# Minibinder design against an Intrasporangiaceae zinc-finger domain-containing protein

Target sequence, possibly a single domain of the protein: MNTSARQPIPPRAVEALLLDTTPFLSCEECFERLDTHVEALLAGSDTDPAMSRHLDGCAACADEAAALRQLVEEDTQGA

Starting binder, 85 residues: SLRLYFQILAREIRRLFEYFLERVKREYGADSEVAKKLEKKKNIKMSQIENGEIDLVMLEQDYRILKDMYELGGFDTLVDVIRRQ

Backbone model:
Amino acid sequence: MNTSARQPIPPRAVEALLLDTTPFLSCEECFERLDTHVEALLAGSDTDPAMSRHLDGCAACADEAAALRQLVEEDTQGA
Amino acid sequence: SLRLYFQILAREIRRLFEYFLERVKREYGADSEVAKKLEKKKNIKMSQIENGEIDLVMLEQDYRILKDMYELGGFDTLVDVIRRQ
């Protein structure tokens, strides 16, 4: 893939479109629980399936989770 | 208004799903597994929208994905994703 000007839609985007995200959890609720979710992921603890399902279906929240995870990892490593 | 904007997006999402469903039926057959699965996925999504089990952020994301597939291509990716599910 030497040029990206006409890239097909990523499969992950299509997967998110087609995902059944019920029971419903809003982006606002996801944001409110995001720090707890990220800490559980990094600790290897059980996570809330509703959060995982929302993050699979919502790119905006998934991007926030990734950014928060990086910040928490830097803080834990003495950054 | 936000209610009108939500309604417009929901209508456009249905139209785009119907376009892709009709294309799948034409190219793979109306009784194909891919057509049946896509129709089920469309019905689930539209039910979520009708029941208010989606917020505006997610609705806009869904609309943009469908619109981009329509305008820029992505039909083969859609079929491949459906077949994996």

The target site combines a largely hydrophobic helix face (P11, A13, V14, L17, L18, with acidic E15 alongside), a loop from L19 to S26, and a patch around C27, H54 and C58. At the start, the binder's F17, K41, D62, I65, L66, T77 and V81 cover the helix face, and its R84 pairs with E15. Binder I44, Q48, E53 and D55 meet the loop, while V57, M58 and Q61 reach the patch.

All structures and effects here are computed, not measured by experiment. Each round changes the binder and is compared with the template, the best design so far.

## 1. Q48->N

Binding is evaluated for Q48->N, which is predicted to help. On binder helix 2, Q48 hydrogen-bonds to target D20 and rests against T22. Asparagine, one carbon shorter, keeps the D20 bond and gives up the T22 contact, while binder E53 gains a hydrogen bond to the backbone of target F24. The shorter amide may let the two loops settle together. N48 enters the template.

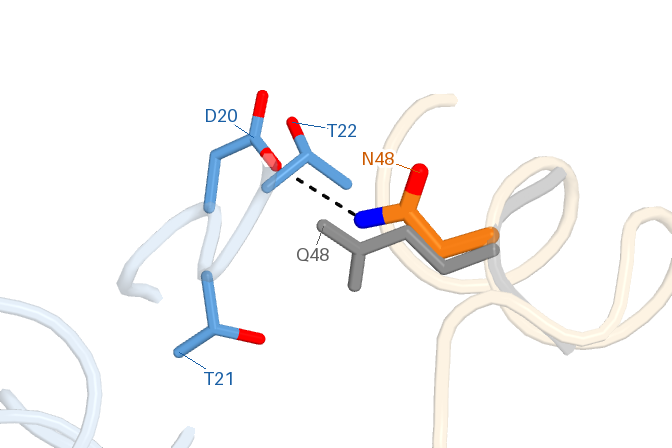
Q48->N beside target D20, T21 and T22, with the old side chain gray, the new one orange and target residues blue. Only one of the repeated predictions is pictured each time, with dashes for its possible hydrogen bonds; the discussion ignores those that don't recur across predictions.

## 2. L78->I

The L78->I change seems to do nothing to predicted binding. This helix 4 side chain switches from target L18 to V14, and binder I82 picks up L18. One hydrophobic contact probably substitutes for another. The template keeps L78.

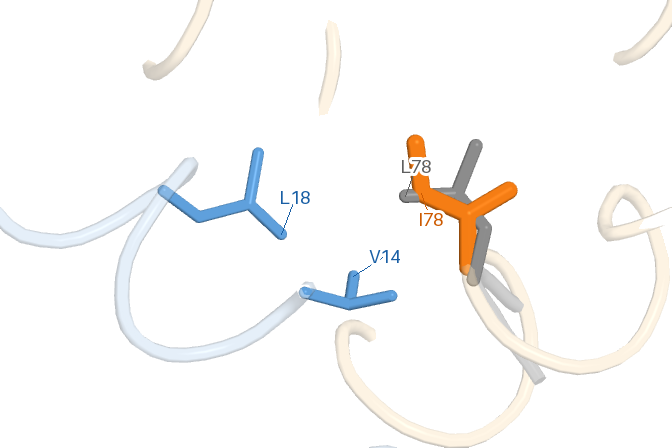
L78->I with target V14 and L18.

## 3. N48->K

Predicted binding for N48->K is likely worse than the template's. Lysine turns the hydrogen bond with target D20 into a salt bridge, touches T21 and hydrogen-bonds to T22. However, binder E53 loses its T22 contact and its bond to the F24 backbone, and binder D55 loses F24. The longer side chain appears to win its contacts at its neighbors' expense. N48 stays.

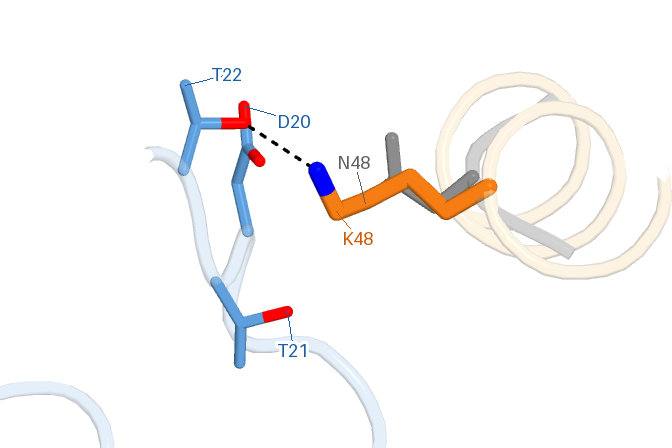
N48->K with target D20, T21 and T22.

## 4. L72->V

The modelled effect of L72->V on binding, judged against the template, is neutral. On binder helix 3, leucine only grazes target P8, and valine only grazes R6 and Q7. Such a peripheral position presumably has little to lose. L72 is retained.

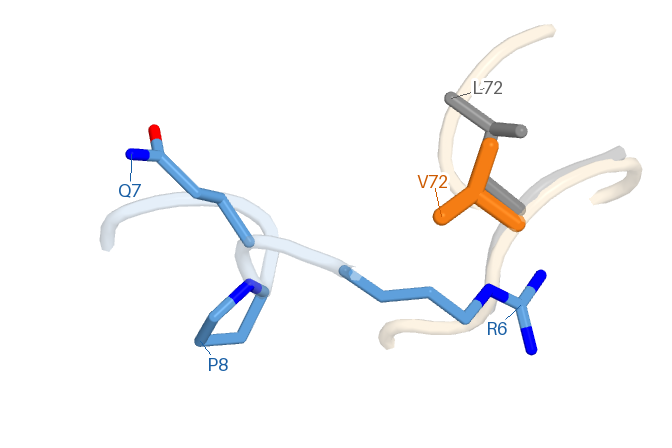
L72->V near target R6, Q7 and P8.

## 5. E53->L/M58->W/V81->K

Binding is evaluated for E53->L/M58->W/V81->K, which is predicted neither to help nor to hurt. In the binder loop, L53 still lies against target T22 and F24, but trades the hydrogen bond to F24 for one from its own backbone to T21. On helix 3, W58 keeps target T21, H54 and C58, loses C27 and adds L19 and G57. On helix 4, K81 retains valine's contacts with target P11, V14 and E15 and adds a salt bridge to E15.

Elsewhere, binder F17 loses target L18 and binder V57 loses C27. Gains and losses may cancel, and none of the changes is carried forward.

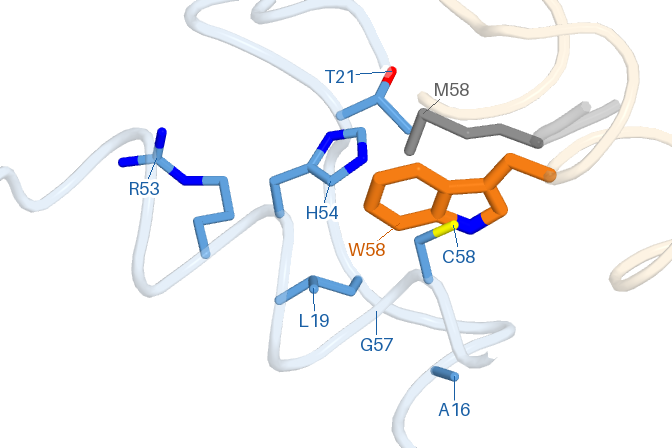
M58->W among target A16, L19, T21, R53, H54, G57 and C58.

## 6. F17->W

The F17->W change seems to leave predicted binding where it was. Both rings sit against target L17 and L18 from binder helix 1. Binder V81 and I82 gain L18, while binder M58 loses target C27. The leucine pair apparently accepts either aromatic, and the template keeps F17.

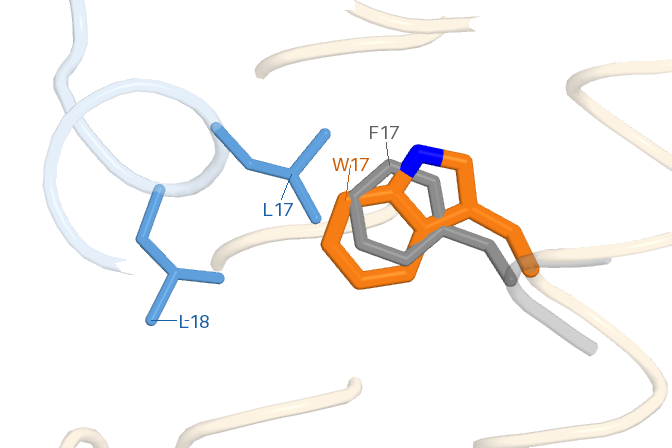
Binder F17->W with target L17 and L18.

## 7. L38->I

Predicted binding for L38->I is likely equal to the template's. Leucine on binder helix 2 just brushes target L18. Isoleucine makes no lasting contact, though binder I82 now reaches L18. The original contact was probably too faint to matter, and L38 stays.

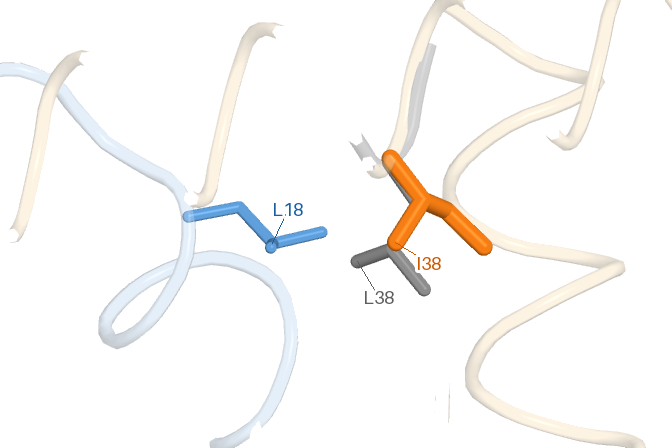
L38->I near target L18.

## 8. E53->M/I65->F/V81->F

The computed effect of E53->M/I65->F/V81->F on binding is a large reduction. M53 keeps target T22 and F24, with the same hydrogen-bond trade as L53. On helix 3, F65 keeps target I9 and A13 but loses L17, while F81 keeps V14 and E15 and swaps P11 for L18. Binder M58 also comes away from target T21, C27 and H54.

Two rigid rings replacing compact branched side chains may spoil the fit against the target helix, though no single change can be blamed. The template is unchanged.

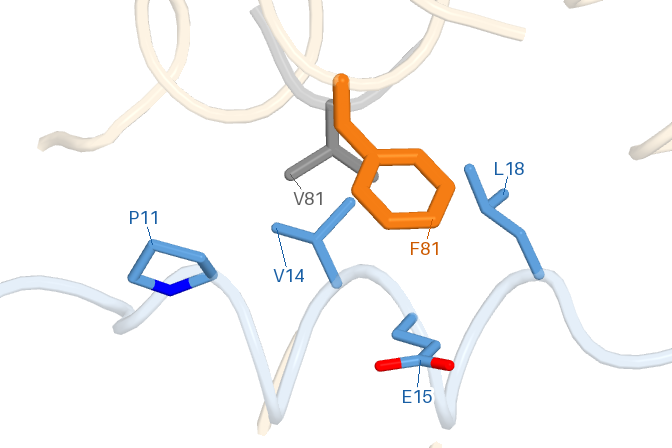
V81->F with target P11, V14, E15 and L18.

## 9. V57->N

Binding is evaluated for V57->N, which is predicted to help. On binder helix 3, valine leans on target C27, whereas asparagine only skims C27, C58 and A60. Binder Q61 gains a hydrogen bond to the backbone of target G57, but binder E53 loses T22 and its F24 bond, and binder M58 loses T21.

A polar side chain may suit this edge of the site, but the contacts do not explain the gain, since the same Q61 bond appears in rounds 5 and 6 without net benefit. N57 joins N48 in the template.

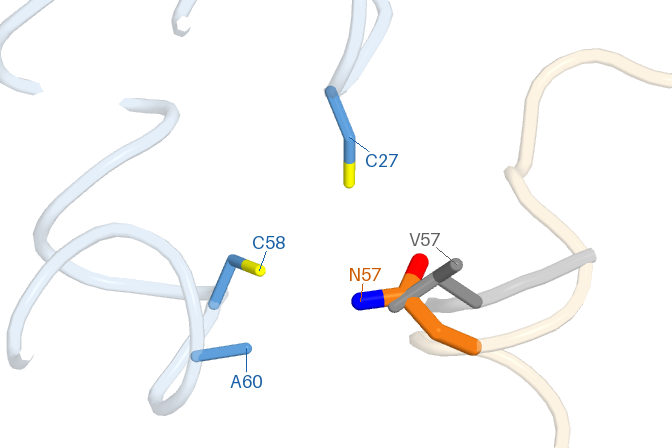
Binder V57->N near target C27, C58 and A60.

## 10. M58->F

The M58->F change seems to hurt predicted binding badly. Methionine here touches target C27 and C58. Phenylalanine keeps C58, leaves C27 and adds T21, H54 and G57, so a wider set of contacts accompanies a poorer result. Flexible methionine may follow this surface better, but bulk alone is a doubtful explanation because tryptophan was tolerated alongside other changes in round 5. M58 stays.

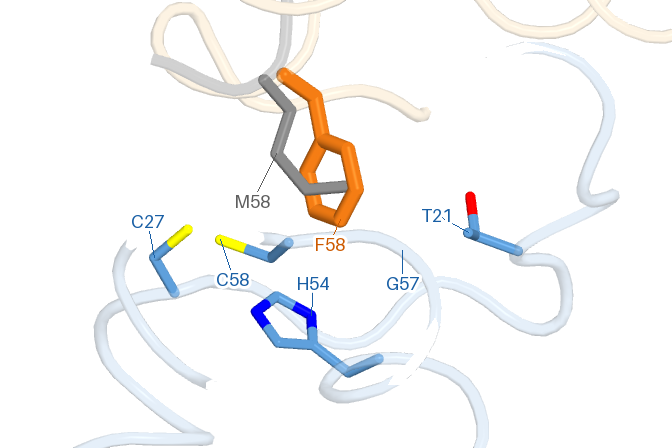
Binder M58->F with target T21, C27, H54, G57 and C58.

## 11. L21->Y

Predicted binding for L21->Y is likely the same as the template's. Neither side chain at this position on binder helix 1 holds a contact with the target, so the added ring and hydroxyl presumably find no partner there. L21 is kept.

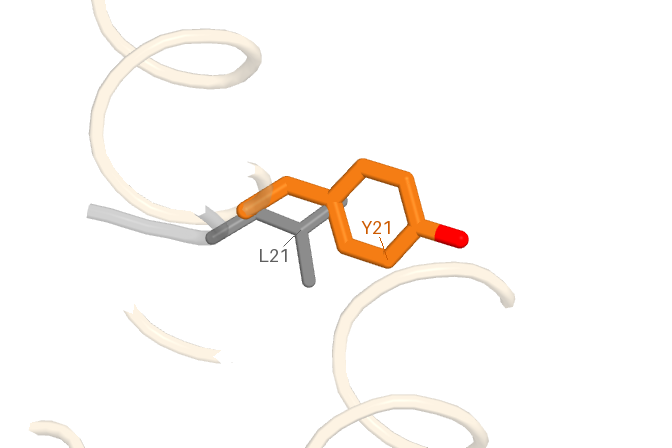
Binder L21->Y, with no target residue close enough to be drawn.

## 12. D55->K/M58->K/V81->I

The predicted effect of D55->K/M58->K/V81->I on binding is a large reduction. The variant cannot be placed reliably on the target, so its contacts are unknown. In the template, the binder's loop residue D55 touches target F24, S26 and C27 and hydrogen-bonds to the C27 backbone. Binder M58 meets target C27 and C58, and V81 covers P11, V14 and E15.

Two new positive charges beside the cysteines are a plausible cause, though the milder V81->I cannot be cleared. All three changes are dropped.

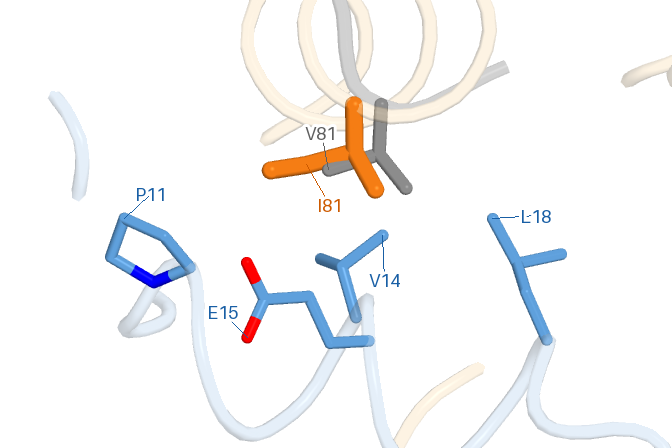
V81->I with target P11, V14, E15 and L18.

## 13. N48->R/L78->G/R84->T

Binding is evaluated for N48->R/L78->G/R84->T, which is predicted to hurt greatly. Again, no trustworthy binding arrangement emerges. The changes replace the short amide bonded to target D20, remove the leucine against L18 and take away the charge that pairs with E15. Glycine may also destabilize binder helix 4. Any of these could contribute, and the template stands.

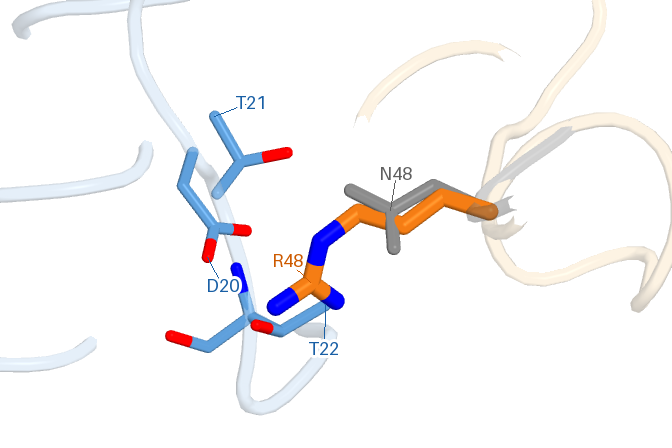
N48->R, with the variant laid onto the earlier design's pose, beside target D20, T21 and T22.

## 14. F6->W/Q7->E/D62->N

The F6->W/Q7->E/D62->N change seems to help predicted binding. Positions 6 and 7, on binder helix 1, hold no target contact before or after. On helix 3, N62 rests on target L17 as D62 did. Binder K45 gains a hydrogen bond to the target L19 backbone, and N48 now bonds to both the side chain and backbone of target T21, while binder M58 loses C27.

A neutral amide should cost less than a carboxylate to bury against leucine, and it reduces negative charge facing an acidic target. That makes N62 a plausible contributor, but it is never tested alone. All three changes enter the template.

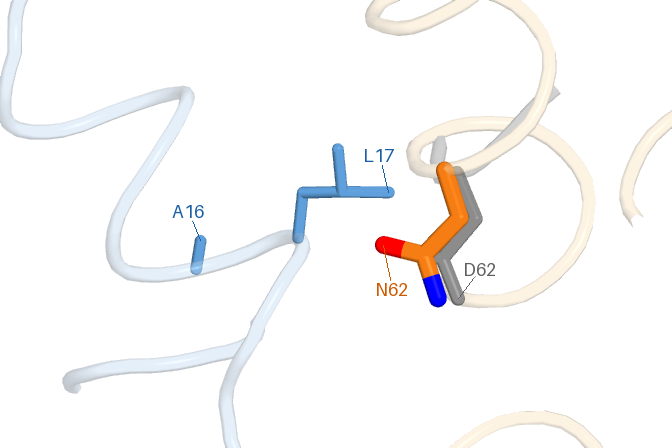
D62->N with target A16 and L17.

## 15. M58->Y

Predicted binding for M58->Y is likely worse than the template's. Tyrosine keeps methionine's contacts with target G57 and C58, adds T21 and hydrogen-bonds to the A16 backbone. As with phenylalanine, extra contacts bring no benefit, and they do not reveal the cause of the loss. M58 remains.

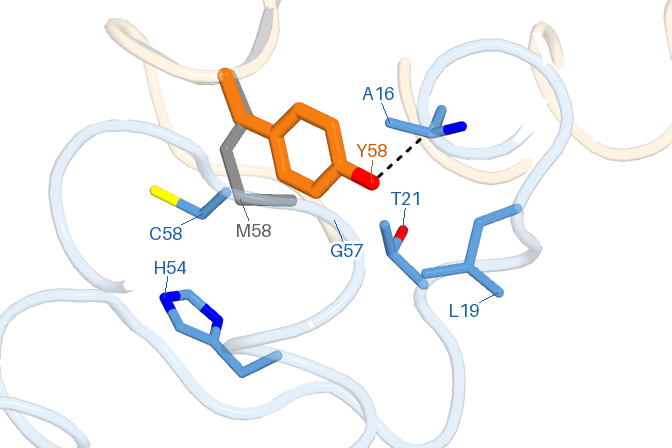
Binder M58->Y with target A16, L19, T21, H54, G57 and C58.

## 16. L72->W

The modelled effect of L72->W on binding is neutral. Leucine's faint contact with target P8 disappears, and tryptophan finds no stable replacement. Together with valine in round 4, this suggests that size matters little here. The template keeps L72.

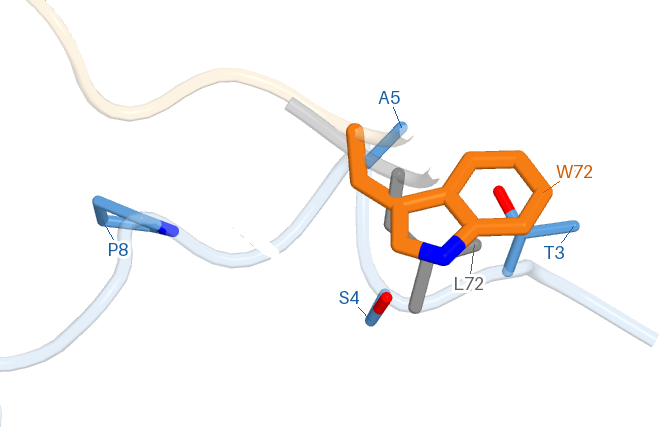
L72->W near target T3, S4, A5 and P8.

## 17. N48->Q/L72->M/L78->H

Binding is evaluated for N48->Q/L72->M/L78->H, which is predicted to hurt severely. The binder shifts on the target. Q48 loses asparagine's hydrogen bonds to target D20 and T21 and only brushes F24. M72 has no lasting contact, and H78 meets D20 instead of grazing V14 and L18. Binder E53 loses target T21 and T22, and T77 loses P11.

Restoring the longer amide reverses round 1 and may loosen the hold on the loop, but polar histidine beside the hydrophobic face could also drive the shift. None of the changes is kept.

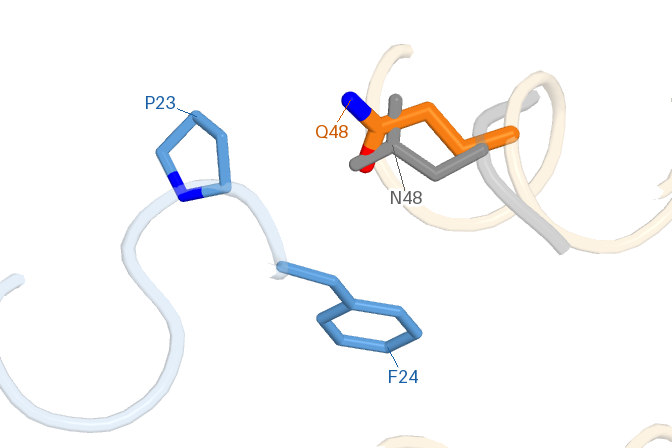
N48->Q, with the old binder laid onto the new pose, near target P23 and F24.

## 18. E53->T/L66->K/V81->N

The E53->T/L66->K/V81->N change seems to hurt predicted binding sharply. T53 keeps the backbone bond to target T21 and the F24 contact, and hydrogen-bonds to T22. On helix 3, K66 loses leucine's contact with target L17. N81 keeps V14 and adds L18 but loses P11 and E15.

Replacing two hydrophobic side chains with polar ones probably weakens the cover over the target helix, though their effects cannot be separated from that of T53. The template is unchanged.

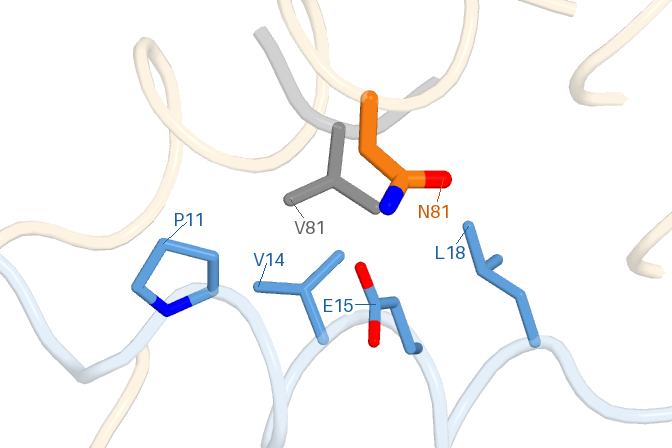
V81->N with target P11, V14, E15 and L18.

## The resulting design

The best design comes from round 14 and carries F6->W/Q7->E/Q48->N/V57->N/D62->N. Its interface is modelled with confidence, and its predicted binding is far better than the starting binder's.

Final sequence: SLRLYWEILAREIRRLFEYFLERVKREYGADSEVAKKLEKKKNIKMSNIENGEIDLNMLEQNYRILKDMYELGGFDTLVDVIRRQ

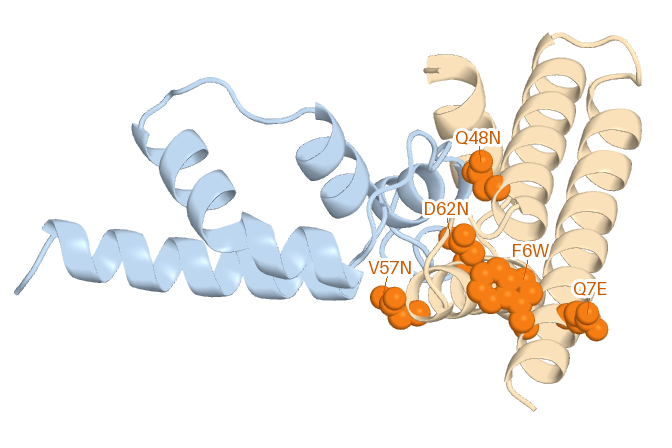
The final complex, with the target pale blue, the binder pale orange and side chains that differ from the start as orange spheres.

## What this target wants from a binder

On the target helix, the predictions favor hydrophobic cover: an aromatic at binder 17 against target L17 and L18, and aliphatic I65, L66 and V81 over P11, A13, V14 and L17. Binder R84 supplies a positive partner for target E15, and neutral N62 beside L17 is favored as part of a combined change.

At the target loop, they favor a short amide at binder 48 for D20 and T21, over glutamine or lysine. Binder K45, E53 and D55 add hydrogen bonds that all involve backbone atoms. At the cysteine patch, they favor binder N57 over valine and M58 over phenylalanine or tyrosine, with Q61 bonding to the target backbone.

The substitutions tried at binder 21, 38 and 72 make little predicted difference. Combinations to avoid are those that put lysines at both 55 and 58, rings at both 65 and 81, or polar residues at both 66 and 81, or that pair a longer residue 48 with glycine or histidine at 78. Each comes with other changes, so these warnings apply to the sets tested rather than to single residues.